Editing a minibinder against a GntR family regulator

The target is a GntR family transcriptional regulator from Ktedonobacterales, possibly just one domain of it.

Target sequence: MAIWLQVDIQSSIPIYVQLVEQIQHALEAGTILPGETLPSVRELASELSIAPNTIVKAYKELQRMGFTESRERKGTIVLGHVQETRRAQQQEALLEQLGTAVHDASKLGVSAEALQAQFEQAVQQFYPEILQQEIKHEHHI

Starting binder: SYYARRFQRMLEEDNFDDFLYWLFENKDDEIDEFLASDDGDDSEASNRFLYEMYQEFLRELAQ

Here is the predicted structure of the unmutated complex.
Amino acid sequence: MAIWLQVDIQSSIPIYVQLVEQIQHALEAGTILPGETLPSVRELASELSIAPNTIVKAYKELQRMGFTESRERKGTIVLGHVQETRRAQQQEALLEQLGTAVHDASKLGVSAEALQAQFEQAVQQFYPEILQQEIKHEHHI
Amino acid sequence: SYYARRFQRMLEEDNFDDFLYWLFENKDDEIDEFLASDDGDDSEASNRFLYEMYQEFLRELAQ
């Protein structure tokens, strides 16, 4: 029942970061489910032969990210909104990429009007149900 | 090392999960400050930090 984890002590990536990334991937893949308990610090330190404080750091980071919660007498519990948090993070990253693309386009001399037209066309391509009724009315500025 | 042995004994206590709960609920800022410091990457300093927090947890239980 313990999640499968590996550490590379020779990597330049800190061990606690490796643990966070692997646990995060397991949560996103559904290998460990909401309401399940992560291994105890003692159990995991023994299994991986690593310092227990490294696991405390990893579990603190997972809780800060909103993936887990420490509960009295229950240990560290996987939270039910992990997929919602991941989707929100992905949405934020996509919107940041859009801002970067607009900035790069401006450096290449693309006009604001051309950017707006291209964005509108792209939205119509992927949101046709909403836009067919609302976009038909006047676009005059 | 001294603090590594002390931390290992903490792990074996029945109240360690209660300590983690208390730690994350009451010392969030202190942990973040410690992890941002140069000592946050040092295993002995981390063991010392956690041991000192555990002693504070025990003092609060005794009240």
């Amino acid at each position: 029942m313990a999640i499968w984890l590996q550490v590379d002590i020779q990597s330049s990536i800190p061990i606690y970061v490796q643990l966070v990334e692997q646990i995060q991937h397991a949560l996103e893949a559904g290998t460990i489910l909401p309401g399940e308990t992560l291994p105890s610090v003692r159990e995991l330190a023994s299994e991986l032969s690593i310092a227990p404080n490294t696991i405390v750091k990893a579990y603190k980071e997972l809780q800060r990210m909103g993936f887990t919660e420490s509960r009295e007498r229950k240990g560290t519990i996987v939270l039910g909104h992990v997929q919602e948090t991941r989707r929100a993070q992905q949405q934020e990253a996509l919107l940041e990429q859009l801002g970067t693309a607009v900035h790069d386009a401006s450096k290449l001399g693309v006009s604001a009007e051309a950017l707006q037209a291209q964005f509108e066309q792209a939205v119509q391509q992927f949101y046709p149900e909403i836009l067919q009724q609302e976009i038909k009315h006047e676009h005059h500025i | 090392s001294y603090y590594a042995r002390r931390f290992q004994r903490m792990l074996e206590e029945d109240n360690f999960d209660d300590f983690l709960y208390w730690l994350f609920e009451n010392k969030d800022d202190e942990i973040d400050e410690f992890l941002a410091s140069d000592d946050g990457d040092d295993s002995e300093a981390s063991n010392r930090f956690l041991y000192e927090m555990y002693q504070e947890f025990l003092r609060e239980l005794a009240q």

All structures and outcomes here come from computation, not from experiment.

The first mutant is L50R. Binder Leu50, in helix 4, rests against target Asn53 and Val56. After L50R, the binder is predicted to bind more loosely, so the starting design remains the incumbent. The mutant cannot be placed reliably on the target. A long, charged arginine probably suits the nonpolar Val56 less well than leucine does.

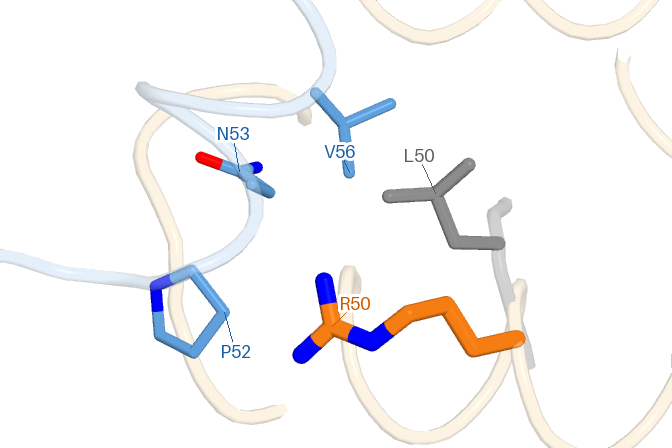
L50R with target Pro52, Asn53 and Val56, showing the old side chain in gray, the new in orange and target residues in blue. Dashes in these pictures mark polar contacts in a single prediction; the text counts only contacts that most of the models share.

F7Q replaces a helix 1 phenylalanine that touches target Pro52 and Asn53. The edit is predicted to impair binding and is dropped. No dependable binding geometry emerges. Aromatic rings pack well against proline, and a flexible, polar glutamine is presumably a poor substitute.

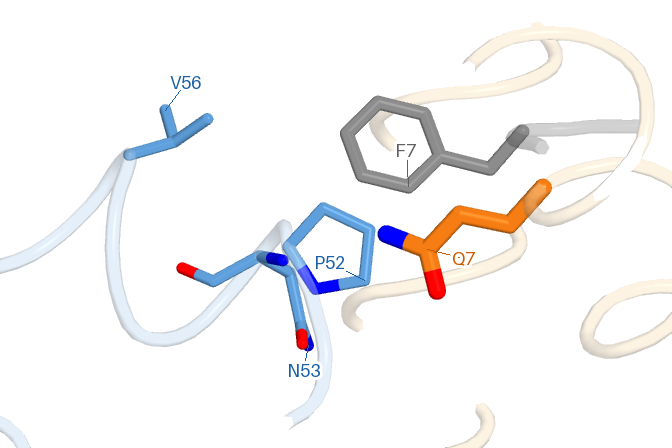
F7Q beside target Pro52, Asn53 and Val56.

D41H changes a loop aspartate that only grazes target Lys57. This mutant should come out ahead in predicted binding, and it becomes the incumbent. Binder His41 makes no consistent target contact in this model, so the contacts do not explain the gain.

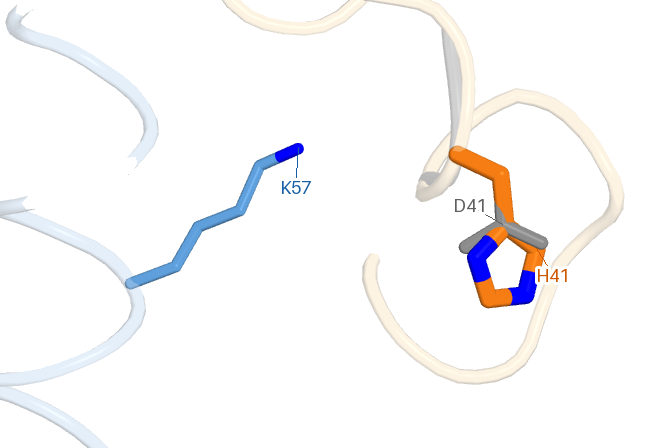
D41H with target Lys57.

I31L and S46D come together. Binder Ile31, in helix 3, touches target Lys60, while Ser46, in helix 4, touches target Asn53 and hydrogen-bonds to Lys57. After both edits, the binder is expected to bind tighter, and both are kept. Leu31 and Asp46 retain the old packing, and Asp46 forms a salt bridge with target Lys57. Binder Phe34 now meets target Val56 and Lys57, although binder Asp32 loses its salt bridge to Lys60 and Ser43 loses a hydrogen bond to Asn53. The new charge pair is a plausible cause, but neither edit is tested alone.

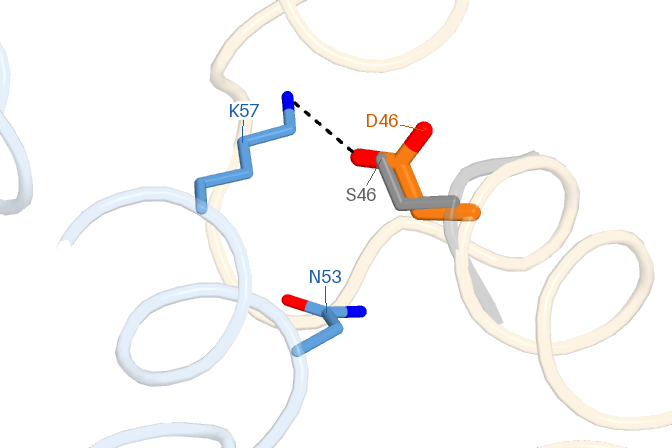
S46D with target Asn53 and Lys57.

D39F replaces a loop aspartate that has no regular partner on the target. It is predicted to impair binding severely and is discarded. The mutant's placement is uncertain, and no lost contact accounts for the drop. The aspartate may support the loop's shape or provide useful negative charge.

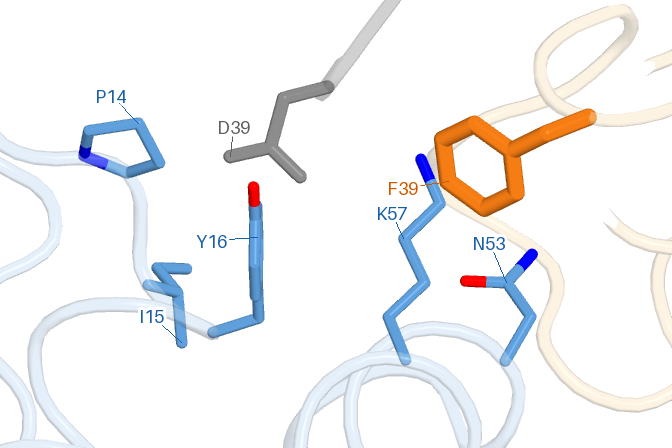
D39F, overlaid on the incumbent's pose, with target Pro14, Ile15, Tyr16, Asn53 and Lys57.

The next mutant pairs E25P with D39A. Binder Glu25, in helix 2, brushes target Gln63, and Asp39 has no lasting contact. The pair is expected to fall far behind the incumbent and is set aside. It gives no trustworthy complex. Proline may disrupt the helix, and losing Asp39 may again be costly, but the two effects cannot be separated.

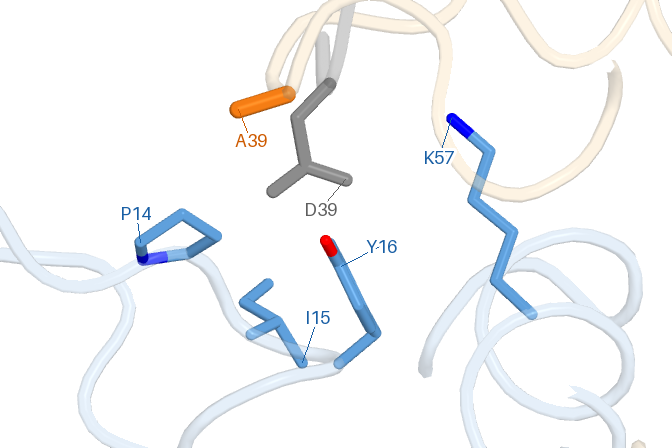
D39A, overlaid on the incumbent's pose, with target Pro14, Ile15, Tyr16 and Lys57.

F16Q removes a helix 2 ring that lies against target Val41. After F16Q, the binder is predicted to bind about as before, and the incumbent stays. Gln16 hydrogen-bonds to the backbone of target Arg42, and binder Leu20 picks up Val41 as other contacts shift. These gains may offset the lost packing.

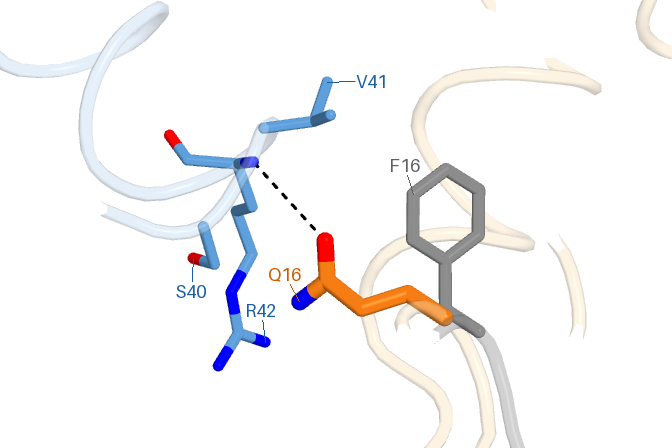
F16Q near target Ser40, Val41 and Arg42.

D38T alters another loop aspartate without a steady partner on the target. It makes essentially no difference to computed binding and is not adopted. Thr38 likewise stays clear of the target, which suggests that this position, unlike neighbouring Asp39, has little influence on the interface.

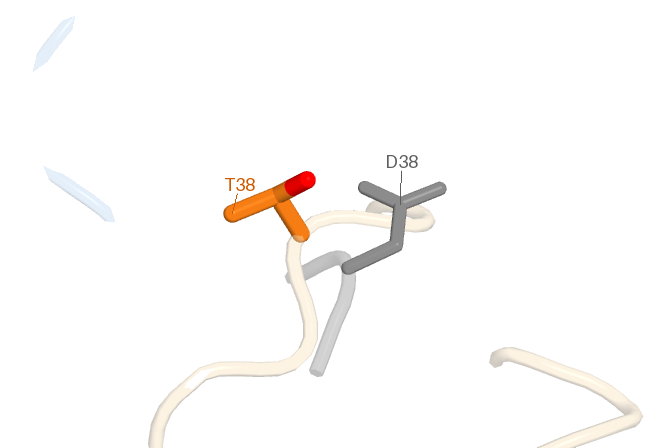
D38T, with no target residue close enough to draw.

D46W and N47H change adjacent residues in helix 4. Binder Asp46 touches target Asn53 and pairs with Lys57, while binder Asn47 hydrogen-bonds to Asn53. The mutant is predicted to land far behind the incumbent and is dropped. Its bound position is unresolved. Tryptophan cannot keep the salt bridge and may crowd the site, and histidine may miss the hydrogen bond. Either could be responsible.

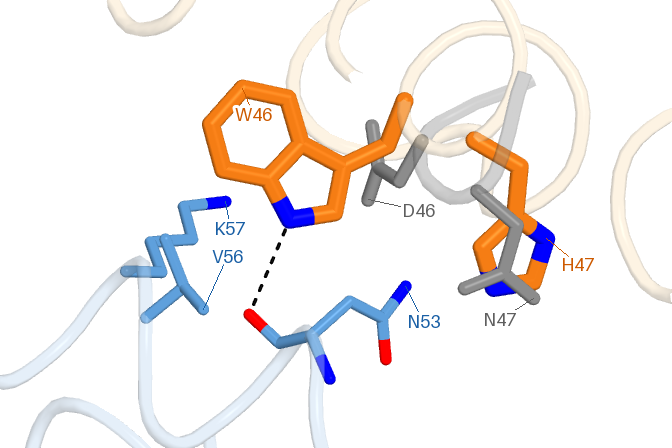
D46W and N47H with target Asn53, Val56 and Lys57.

L50D returns to the binder leucine that covers target Asn53 and Val56. After L50D, modelled binding is much looser, so leucine stays. No reliable arrangement is found. Since both charges do poorly here, the site probably needs nonpolar packing, and a carboxylate would be especially costly to bury.

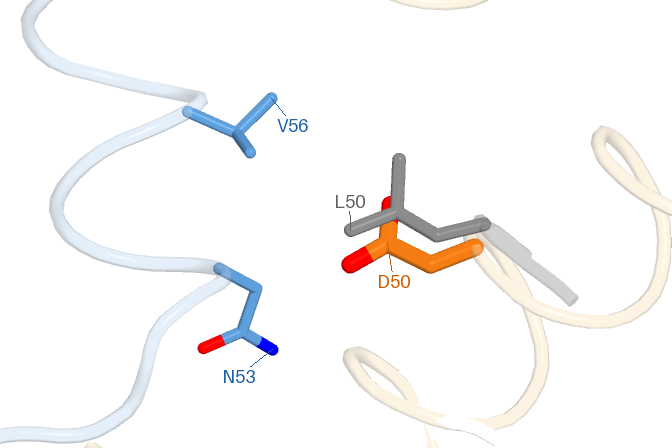
L50D beside target Asn53 and Val56.

Y21N replaces a helix 2 tyrosine that lies along target Arg71 and Glu72 and hydrogen-bonds through its backbone to Ser70. The edit is computed to impair binding and is not kept. Asn21 preserves the backbone bond and touches Ser70 and Glu72, but no longer reaches Arg71. Farther away, binder Leu35 and His41 lose packing they have in the incumbent. The small amide probably cannot replace the ring's broad surface.

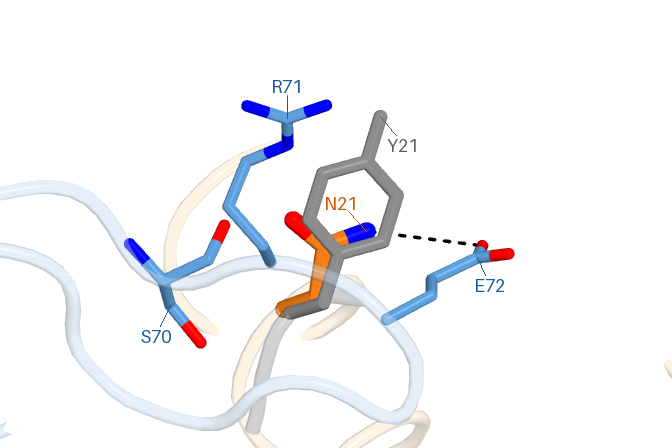
Y21N with target Ser70, Arg71 and Glu72.

L11Q is combined with H41N. Binder Leu11, in helix 1, contacts target Val41, Arg42 and Pro52, and the incumbent's His41 sits against target Ile50 and Ala51. This mutant should trail the incumbent in predicted binding, and neither edit is retained. Gln11 packs only against Pro52, though its backbone bonds to Arg42. Binder Asn41 hydrogen-bonds to target Thr54 and the Ala51 backbone, while helix 2 loses bonds to target Ser70 and Arg73. The new polar contacts apparently do not repay these losses, though each edit's share is unknown.

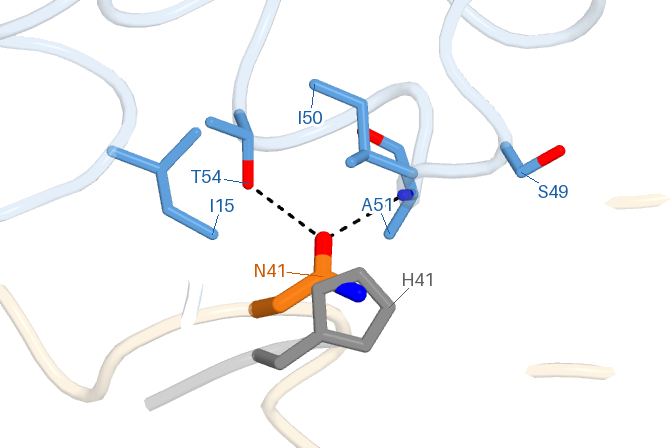
H41N among target Ile15, Ser49, Ile50, Ala51 and Thr54.

F34Y adds a hydroxyl to binder Phe34, a helix 3 residue that touches target Val56 and Lys57 and bonds to that lysine through its backbone. After F34Y, the binder is expected to bind far more loosely, and the incumbent stands. Tyr34 holds no consistent contact, and binder Leu35 and His41 lose packing, despite new polar contacts from Asp32 and Asp46. The site may have neither room nor a partner for the hydroxyl.

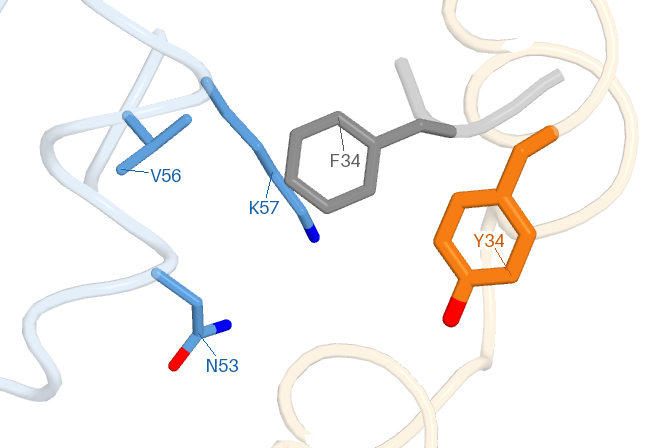
F34Y with target Asn53, Val56 and Lys57.

D17A shortens a helix 2 aspartate that touches target Gly75. It leaves predicted binding about the same and is not carried forward. Ala17 only skims target Ser70 and Gly75, so the original contact probably contributes little.

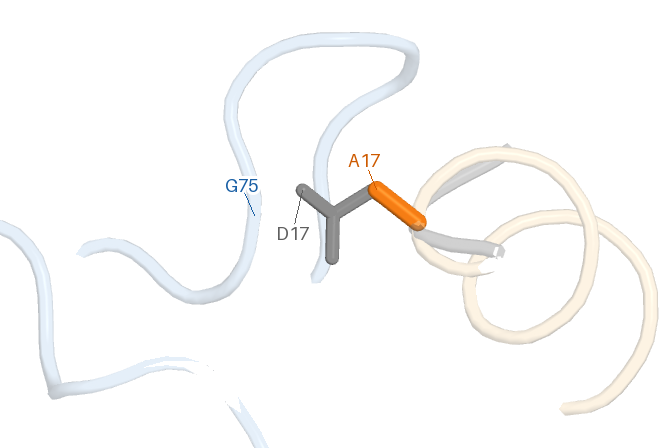
D17A beside target Gly75.

Y21Q comes with H41L. Binder Tyr21 contacts target Ser70, Arg71 and Glu72, and binder His41 contacts target Ile50 and Ala51. The pair is predicted to come out behind the incumbent and is dropped. Gln21 still reaches its neighbours and bonds to the Glu72 backbone, but loses the bond to Ser70. Leu41 makes only glancing contact with target Ala51 and Asn53. Losing either ring could explain the result.

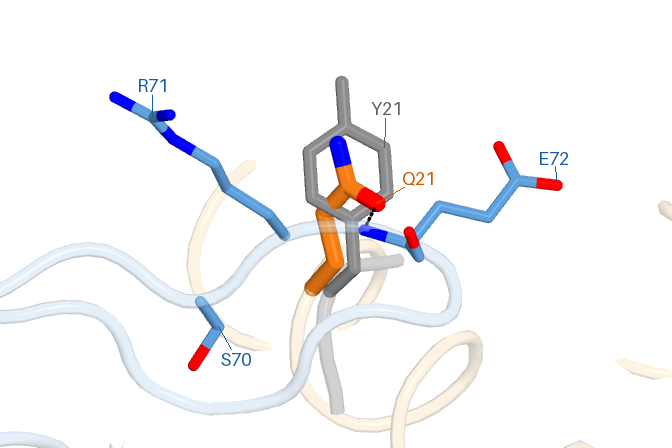
Y21Q with target Ser70, Arg71 and Glu72.

L35M changes a helix 3 leucine that rests on target Lys57 and Lys60. The edit is predicted to improve binding and joins the incumbent. Met35 keeps both lysine contacts and also reaches target Tyr16. Its longer, unbranched chain probably lets it meet the aromatic ring without leaving the lysines.

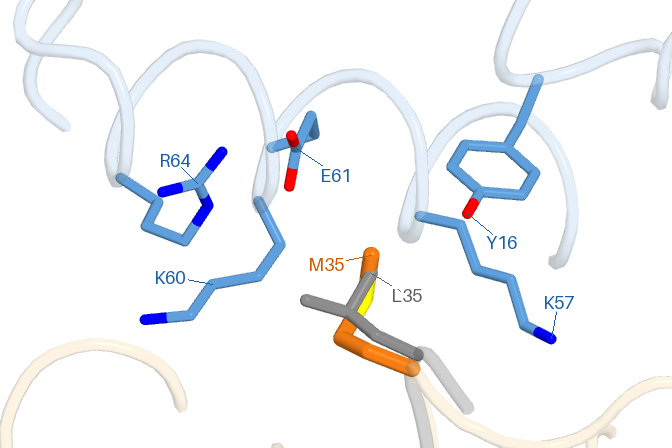
L35M among target Tyr16, Lys57, Lys60, Glu61 and Arg64.

The best design carries I31L, L35M, D41H and S46D. Its interface is modelled with confidence, and its predicted binding is far better than that of the starting binder.

Final binder: SYYARRFQRMLEEDNFDDFLYWLFENKDDELDEFMASDDGHDSEADNRFLYEMYQEFLRELAQ

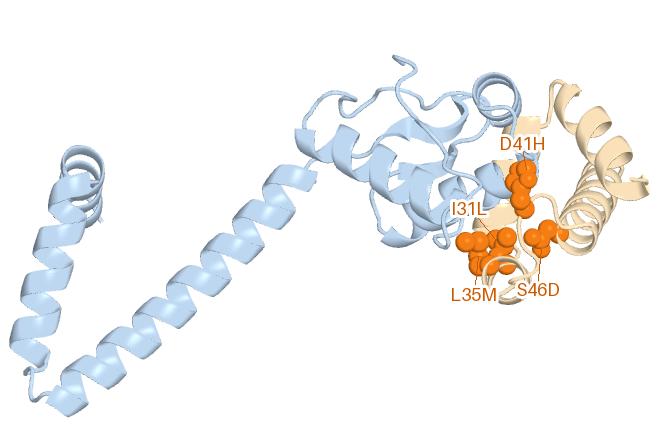
The final complex, with the target in pale blue, the binder in pale orange and side chains that differ from the start as orange spheres.

The predictions favor a binder that covers the target helix from Pro52 to Gln63 with mostly nonpolar side chains. These include binder Phe7 and Leu11 around target Pro52, Phe34 and Leu50 on target Val56, and a methionine at 35 reaching from target Lys57 and Lys60 to Tyr16. Binder Leu20, Phe24 and Leu31 also line this surface, though their individual contributions are untested.

Around that core, the favored design has an aspartate at 46 opposite target Lys57 and an asparagine at 47 bonded to target Asn53, both judged only in paired edits. It keeps a tyrosine at 21 along target Arg71 and Glu72, and has a histidine at 41 that ends up against target Ile15, Ile50 and Ala51. Binder positions 16, 17 and 38 tolerate the substitutions tried. The predictions argue against charge at binder position 50, amides in place of the rings at 7 and 21, a hydroxyl on Phe34, and a bulky aromatic in place of Asp39, even though that aspartate has no steady partner on the target.